Interviewer: A tryptophan sits amid the site this antibody Fv covers on a putative Se/S carrier protein-like domain-containing protein from Gammaproteobacteria.

The target sequence is: MEEFLFLFHSTVGVVQTRKLLQASGVSFRVADIPRTLRGGCGLCIRLQCPPGTEQQWVLPGATQAIYRCEGEAFEQVAVYASSPG

The starting design is: VH: EVQLLESGGGLVQPGGSLRLSCAASGFISDIDIMSWVRQAPGKGLEWVSSIIGIMDIIYYADSVKGRFTISRDNSKNTLYLQMNSLRAEDTAVYYCARHEVILSPGSYDFDVWGQGTTVTVSS VL: QAVLTQPASLSASPGASASLTCTLRSGIRVRYYLIYWYQQKPGSPPQYLLRYYSDSNKQQGSGVPSRFSGSKDASANAGILLISGLQSEDEADYYCMIAHAIARVFGGGTKLTVL

Computed backbone of the complex, before any changes:
Amino acid sequence: MEEFLFLFHSTVGVVQTRKLLQASGVSFRVADIPRTLRGGCGLCIRLQCPPGTEQQWVLPGATQAIYRCEGEAFEQVAVYASSPG
Amino acid sequence: EVQLLESGGGLVQPGGSLRLSCAASGFISDIDIMSWVRQAPGKGLEWVSSIIGIMDIIYYADSVKGRFTISRDNSKNTLYLQMNSLRAEDTAVYYCARHEVILSPGSYDFDVWGQGTTVTVSS
Amino acid sequence: QAVLTQPASLSASPGASASLTCTLRSGIRVRYYLIYWYQQKPGSPPQYLLRYYSDSNKQQGSGVPSRFSGSKDASANAGILLISGLQSEDEADYYCMIAHAIARVFGGGTKLTVL
């Protein structure tokens, strides 16, 4: 289990992803974005899952980026466009 | 424990329509990803469409957007693929698959595949 | 650019080893992906073999012989399926797959011939 931080293009993505994570029983919390990161809205989701499985929670068009949390540092895993196409 | 059986394939002319069904025996979680994957004769596997049941989150491959519609009927434990405006390049074996969400490192096999149903589009 | 690239064919002798590669396109890093592997024989659906993220985070499919194993080559940005002690029944098509968001992305497949 490791911690990952999800950024979103808008608050809609936060709401959608929270609903999916709740239904899945994944350990997560909604929080303000750390000051060292920038996102499309001021909220992020921090979740715990086995490494590599975090990709399962990406919603195209909604998820902006994923970071792996290591102590107080953030390693960028992926970045996604706000709109397919 | 989960078994998938596709049906509804057949011979159809270009421009025609078919509806494929995938009957599941056993439990399908609301968070599982159900997919259609096709394989043209002598070709590789091509993902067609996926659905997550709890929120009806649906995605399509570009090659089928606007022509194919994926859906579920939970009361019948069945996945559907409505195929309209069929083309010769849609000729393939169509597989139904369940991809279980991985929640722990020691999880069991997640992928269950049906035997496939054959769609032939020719004049 | 295809998301996953596999060589179209590979030949190896019985008893030898085969190393099948699955290369991710630039812009996505193999380090962060579970790499799934499938075997398909003619007339049959694909059969799950294994998945590999790291040596501490991997899974062998039920009934899959231990001579099948996964690894990664980070410098090549590739997943690797290693088949050791090749047997004639290992002649098949082999596909890699990743979950890239909700989409299941397959490589083009490698036809393994055992001669």

What meets that tryptophan?

Designer: Heavy V101 and heavy L103, in CDR-H3, rest against it, at target W57. Heavy CDR-H1 and CDR-H2 reach the helix bearing K19 and A23, while light CDR-L1 reaches the strand around E75. Numbering is sequential along each chain, and residues without "heavy" or "light" are the target's. All structures and binding changes here are computed predictions, not laboratory measurements.

Interviewer: Each step builds on the incumbent, the best design so far. What does heavy I102S + light Y33A do?

Designer: It underperforms the starting design in silico. Heavy S102 keeps the backbone hydrogen bond to Q56 but loses the packing against T53, and light A33 no longer reaches Q55. Both substitutions shrink a contacting side chain, so either could be responsible.

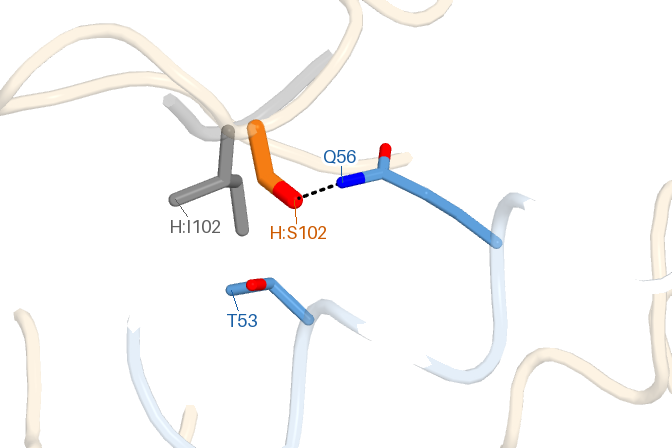
Heavy I102S near T53 and Q56, with the old side chain gray, the new one orange and target residues blue. These views use one predicted model apiece and draw its polar contacts as dashes; some don't hold up in repeat predictions, and the text doesn't count them.

Interviewer: And heavy P105D + heavy D111V, both in CDR-H3?

Designer: This pair also underperforms in silico. Heavy P105 lies against P50, whereas the aspartate finds no stable partner, and heavy L103 leaves W57. A charge probably suits that nonpolar ring poorly, though heavy 111, off the target either way, could affect the loop's shape.

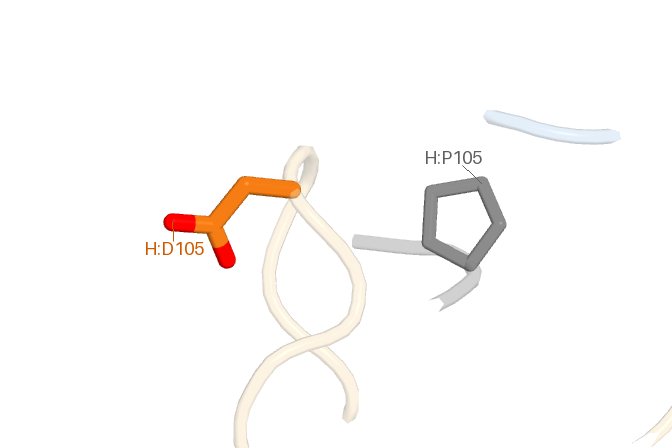
Heavy P105D, with the old binder laid onto the new pose.

Interviewer: What about heavy I102N + light L34Q?

Designer: It underperforms by a wide margin in silico. Originally both residues pack against T53, and light L34 also covers G52. With two amides there, the binder cannot be placed reliably, so blaming lost hydrophobic packing is only an inference.

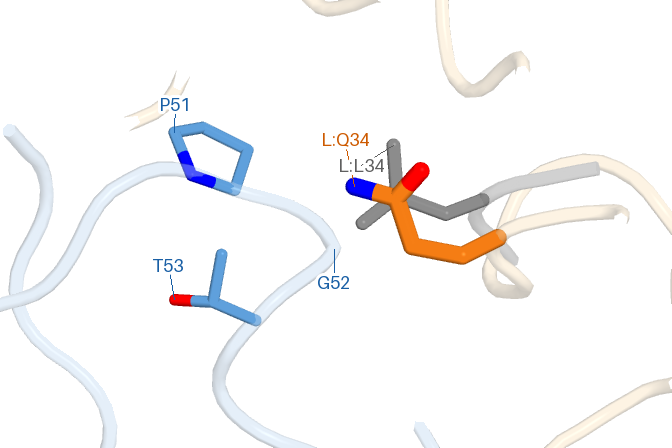
Light L34Q beside target P51, G52 and T53.

Interviewer: How does heavy L103I + light Y32L fare?

Designer: It roughly ties in silico, so the starting design stays. Heavy I103 holds W57 and adds V26. Light L32 only grazes the strand where the tyrosine hydrogen-bonds to E75 and leans on V77. A gain may offset a loss, or neither may matter much.

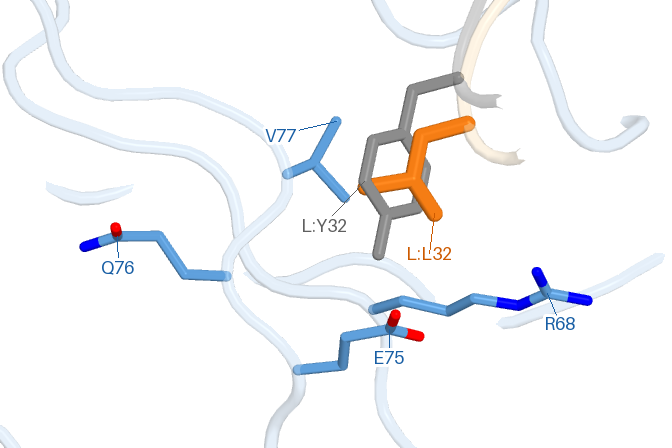
Light Y32L with target R68, E75, Q76 and V77.

Interviewer: In CDR-L3, what comes of light A101G + light A103I?

Designer: That outperforms the start in silico and becomes the incumbent. Light 101 trades packing against V58 and P60 for a backbone-to-backbone hydrogen bond with Q55. Light I103 reaches P60, where alanine has no lasting contact, and heavy I52 gains L20. Removing a methyl group plausibly lets the backbones approach.

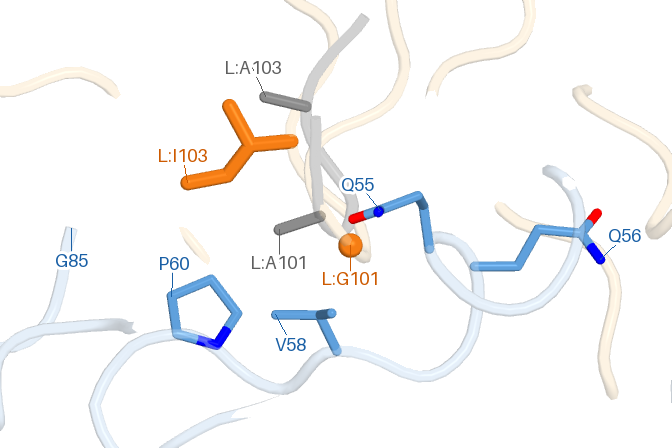
Light A101G + light A103I among target Q55, Q56, V58 and P60.

Interviewer: And heavy I52R, in CDR-H2?

Designer: It outperforms the incumbent in silico and is carried forward. Arginine keeps the isoleucine's contact with L20 and adds a hydrogen bond to the Q56 backbone. Its long stem can pack while its tip donates to a carbonyl, which likely explains the gain.

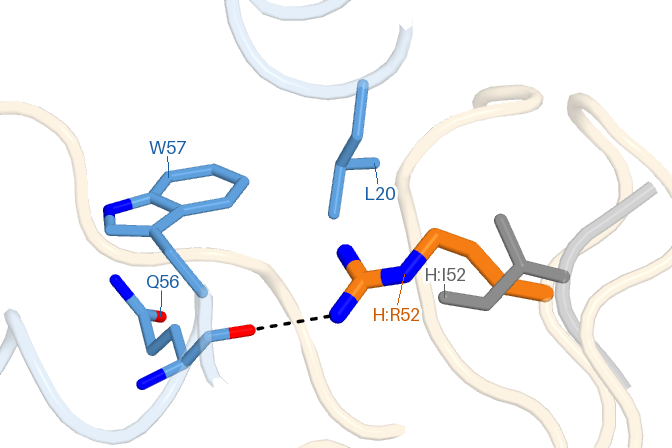
Heavy I52R with target L20, Q56 and W57.

Interviewer: What happens with heavy P105A + light Y53A?

Designer: In silico, it underperforms. Heavy A105 only brushes P50, and light A53, in CDR-L2, hardly reaches P51 and G52, all contacts that the original rings make firmly. Alanines seem too small to cover this target loop, though their effects are not separated.

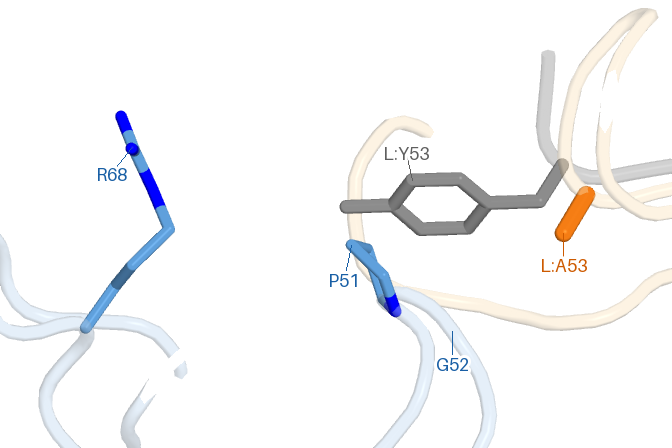
Light Y53A near target P51, G52 and R68.

Interviewer: Take heavy L103D + light R29K.

Designer: It underperforms severely in silico. Heavy D103 loses the leucine's hold on W57, and the binder shifts on the target. Light 29 has no stable contact before or after in this comparison, so suspicion falls on putting a carboxylate beside the tryptophan.

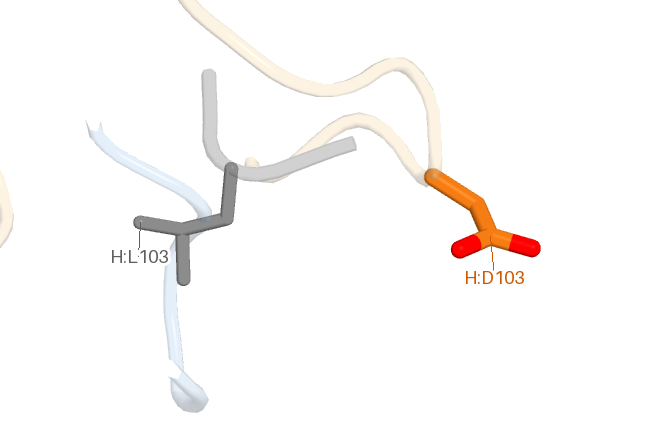
Heavy L103D, with the old binder superimposed on the new pose.

Interviewer: What of heavy Y59M?

Designer: The result is level in silico, and the tyrosine stays. Methionine still lies against P60 but cannot make the hydroxyl's hydrogen bond to its backbone, suggesting that packing matters more here.

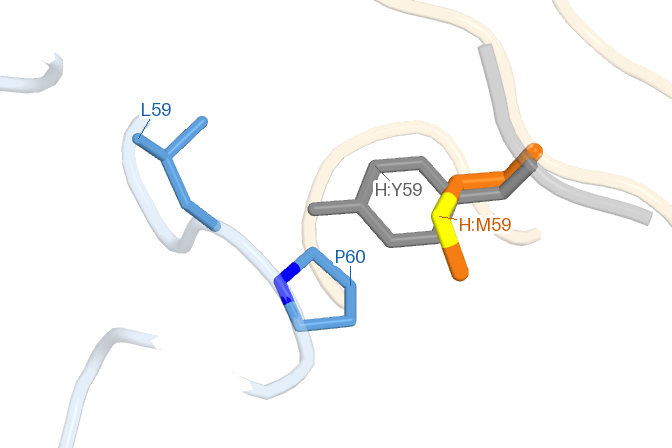
Heavy Y59M beside target L59 and P60.

Interviewer: How about light Y32H + light Y33R, in CDR-L1?

Designer: The pair outperforms in silico, giving a new incumbent. Light H32 keeps the E75 hydrogen bond and the V77 contact, while no longer packing against E75. Light R33 rests on Q55 as the tyrosine does. These contacts don't explain the gain.

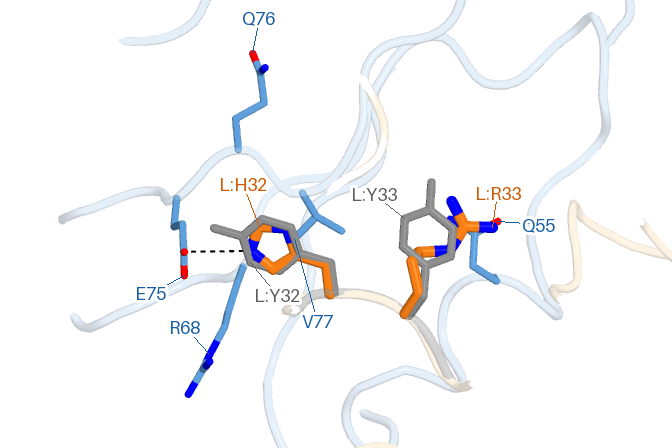
Light Y32H + light Y33R with target Q55, E75 and V77.

Interviewer: Then heavy P105I + light H32N?

Designer: It underperforms in silico. Light N32 keeps the histidine's contacts and adds a hydrogen bond to R68, but heavy I105 merely skims P50 and T53. CDR-H2 also loses contacts, including heavy R52 against L20. An extra hydrogen bond apparently cannot make up for looser packing elsewhere.

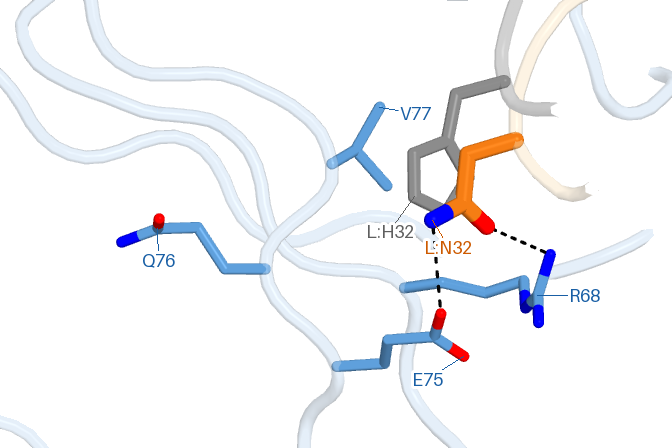
Light H32N near target R68, E75 and V77.

Interviewer: What does heavy M55G + heavy L103D give?

Designer: A design that underperforms in silico. Heavy M55 spans Q16, K19 and L20, and glycine keeps none of them. Heavy D103 leaves W57 for faint contact with M1 and P50. Either loss of nonpolar packing could account for it.

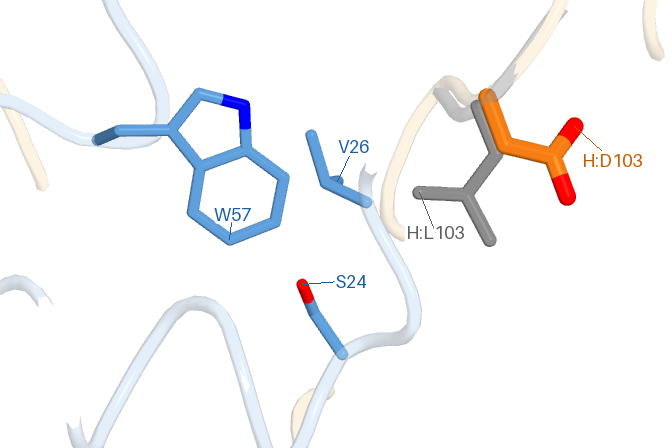
Heavy L103D with target S24, V26 and W57.

Interviewer: And heavy Y59F + light G101E?

Designer: It falls far behind the incumbent in silico. Heavy F59 keeps the P60 packing without the hydrogen bond, much like the tolerated methionine. That points toward light E101, which swaps the backbone bond with Q55 for contact with V58 and P60, while light H100 and light I103 both come off P60.

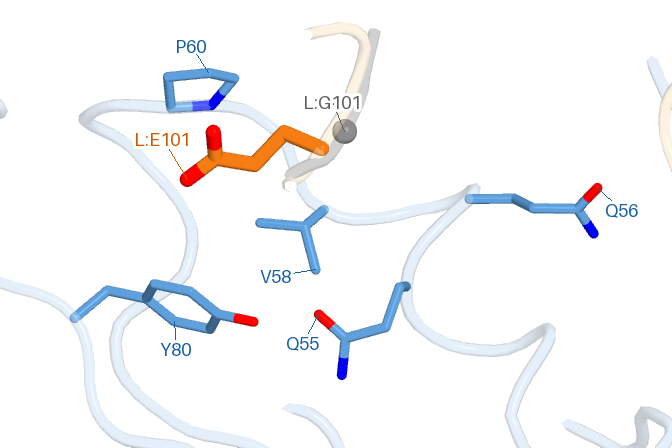
Light G101E among target Q55, V58, P60 and Y80.

Interviewer: How does heavy V101R compare?

Designer: It underperforms in silico. Valine sits against W57, while arginine settles on nothing, and light R33 loses Q55. This spot appears to suit a compact nonpolar side chain better than a long charged one.

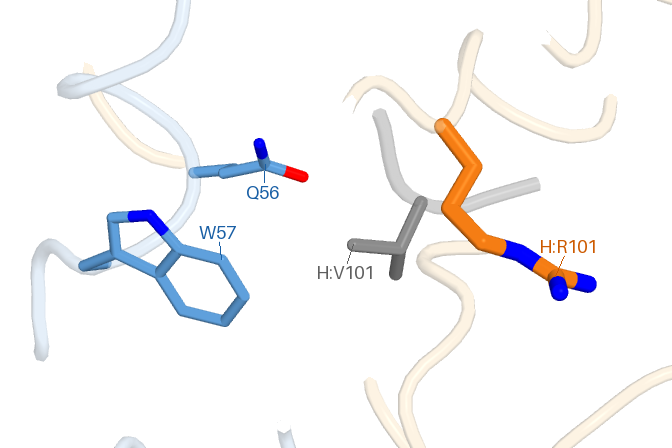
Heavy V101R beside target Q56 and W57.

Interviewer: What about light G101A, restoring the starting residue?

Designer: The reversion underperforms in silico. Alanine touches V58 and P60 again, but the Q55 backbone bond goes, as do the P60 contacts of light H100 and light I103. This isolates glycine as a contributor, probably because even a methyl group holds the loop away.

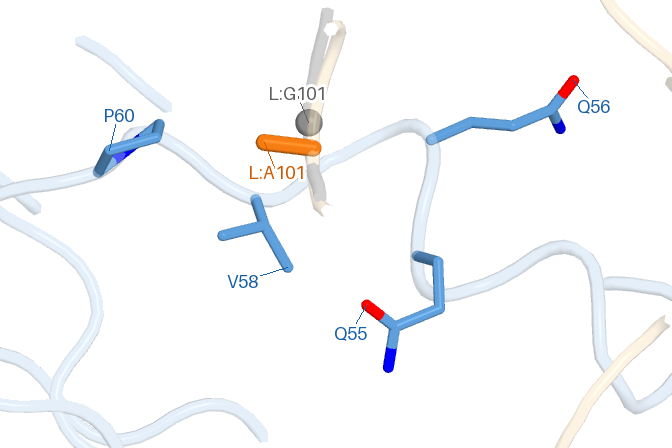
Light G101A with target Q55, Q56, V58 and P60.

Interviewer: And light R29K + light N57G?

Designer: Little changes in silico, so neither is kept. Light R29, which in this incumbent hydrogen-bonds to the Q76 backbone, loses that link, and light 57 loses its bond to the P51 backbone. Both bonds look dispensable, perhaps because water can replace them.

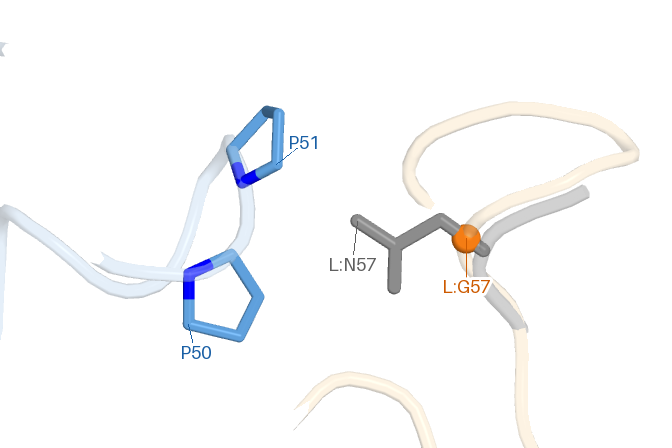
Light N57G near target P50 and P51.

Interviewer: What does the reversion light H32Y do?

Designer: It about matches the incumbent in silico, and histidine stays. Tyrosine keeps the E75 hydrogen bond and the V77 contact and regains packing against E75. Since the two seem interchangeable, light Y33R probably supplies the earlier paired gain.

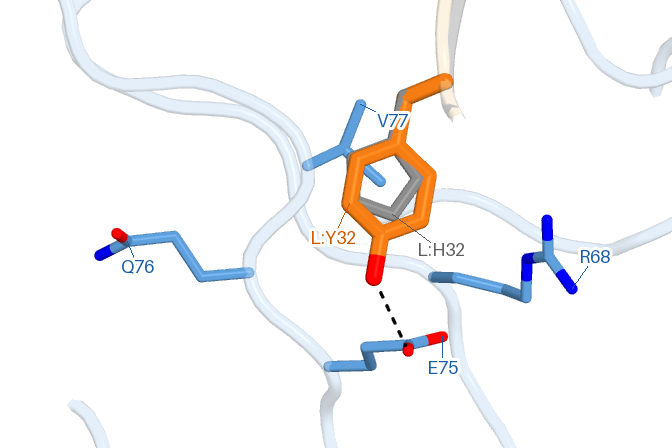
Light H32Y with target R68, E75, Q76 and V77.

Interviewer: And heavy I54V + heavy L103I?

Designer: It draws level in silico and is not adopted. Heavy V54 retains A23 and adds L20, while heavy I103 stays on W57. Both positions appear to accept a similar branched hydrophobic residue.

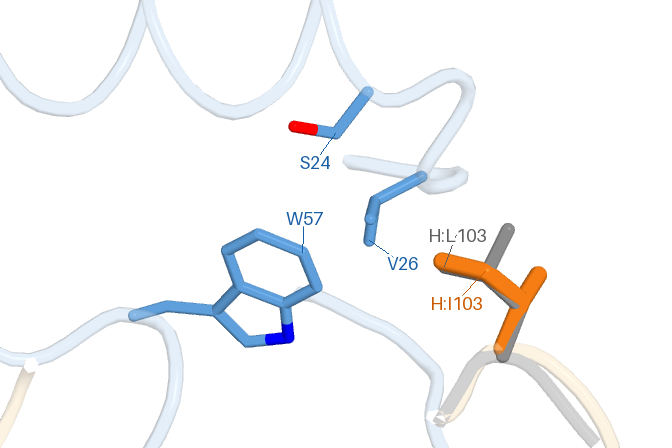
Heavy L103I beside target S24, V26 and W57.

Interviewer: Which design comes out best overall?

Designer: The one carrying heavy I52R + light Y32H + light Y33R + light A101G + light A103I. It far outperforms the start in silico, and its interface is predicted with confidence.

Its sequence is: VH: EVQLLESGGGLVQPGGSLRLSCAASGFISDIDIMSWVRQAPGKGLEWVSSIRGIMDIIYYADSVKGRFTISRDNSKNTLYLQMNSLRAEDTAVYYCARHEVILSPGSYDFDVWGQGTTVTVSS VL: QAVLTQPASLSASPGASASLTCTLRSGIRVRHRLIYWYQQKPGSPPQYLLRYYSDSNKQQGSGVPSRFSGSKDASANAGILLISGLQSEDEADYYCMIAHGIIRVFGGGTKLTVL

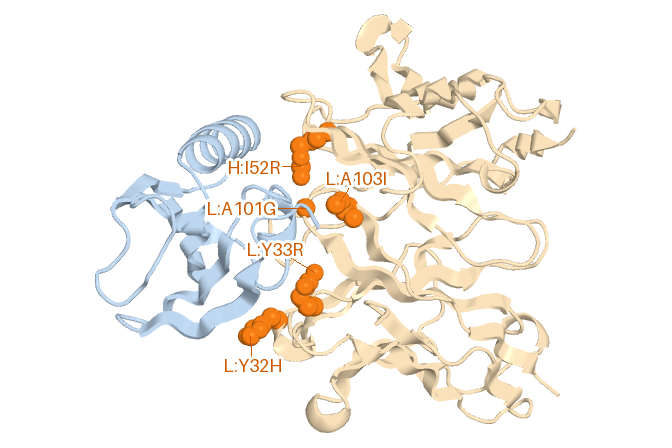
The whole final complex, target pale blue and binder pale orange, with side chains that differ from the start as orange spheres.

Interviewer: So what does this target want from a binder?

Designer: The predictions favor a nonpolar CDR-H3: valine at heavy 101 and leucine or isoleucine at heavy 103 against W57, isoleucine at heavy 102 against T53, and proline at heavy 105 against P50. They also favor keeping heavy M55 on the K19 helix, and light L34 and light Y53 around G52. Except for heavy 101, that evidence comes from paired substitutions.

Around that core, they favor hydrogen bonds to the target's backbone, from arginine at heavy 52 to Q56 and from glycine at light 101 to Q55. Arginine at light 33 probably helps, and isoleucine at light 103 covers P60, though its own share is untested. There is latitude at heavy 54 and 59 and at light 29, 32 and 57. For predicted binding, avoid charged or polar replacements at the CDR-H3 contacts, trimming the core side chains to alanine or glycine, and adding a side chain at light 101.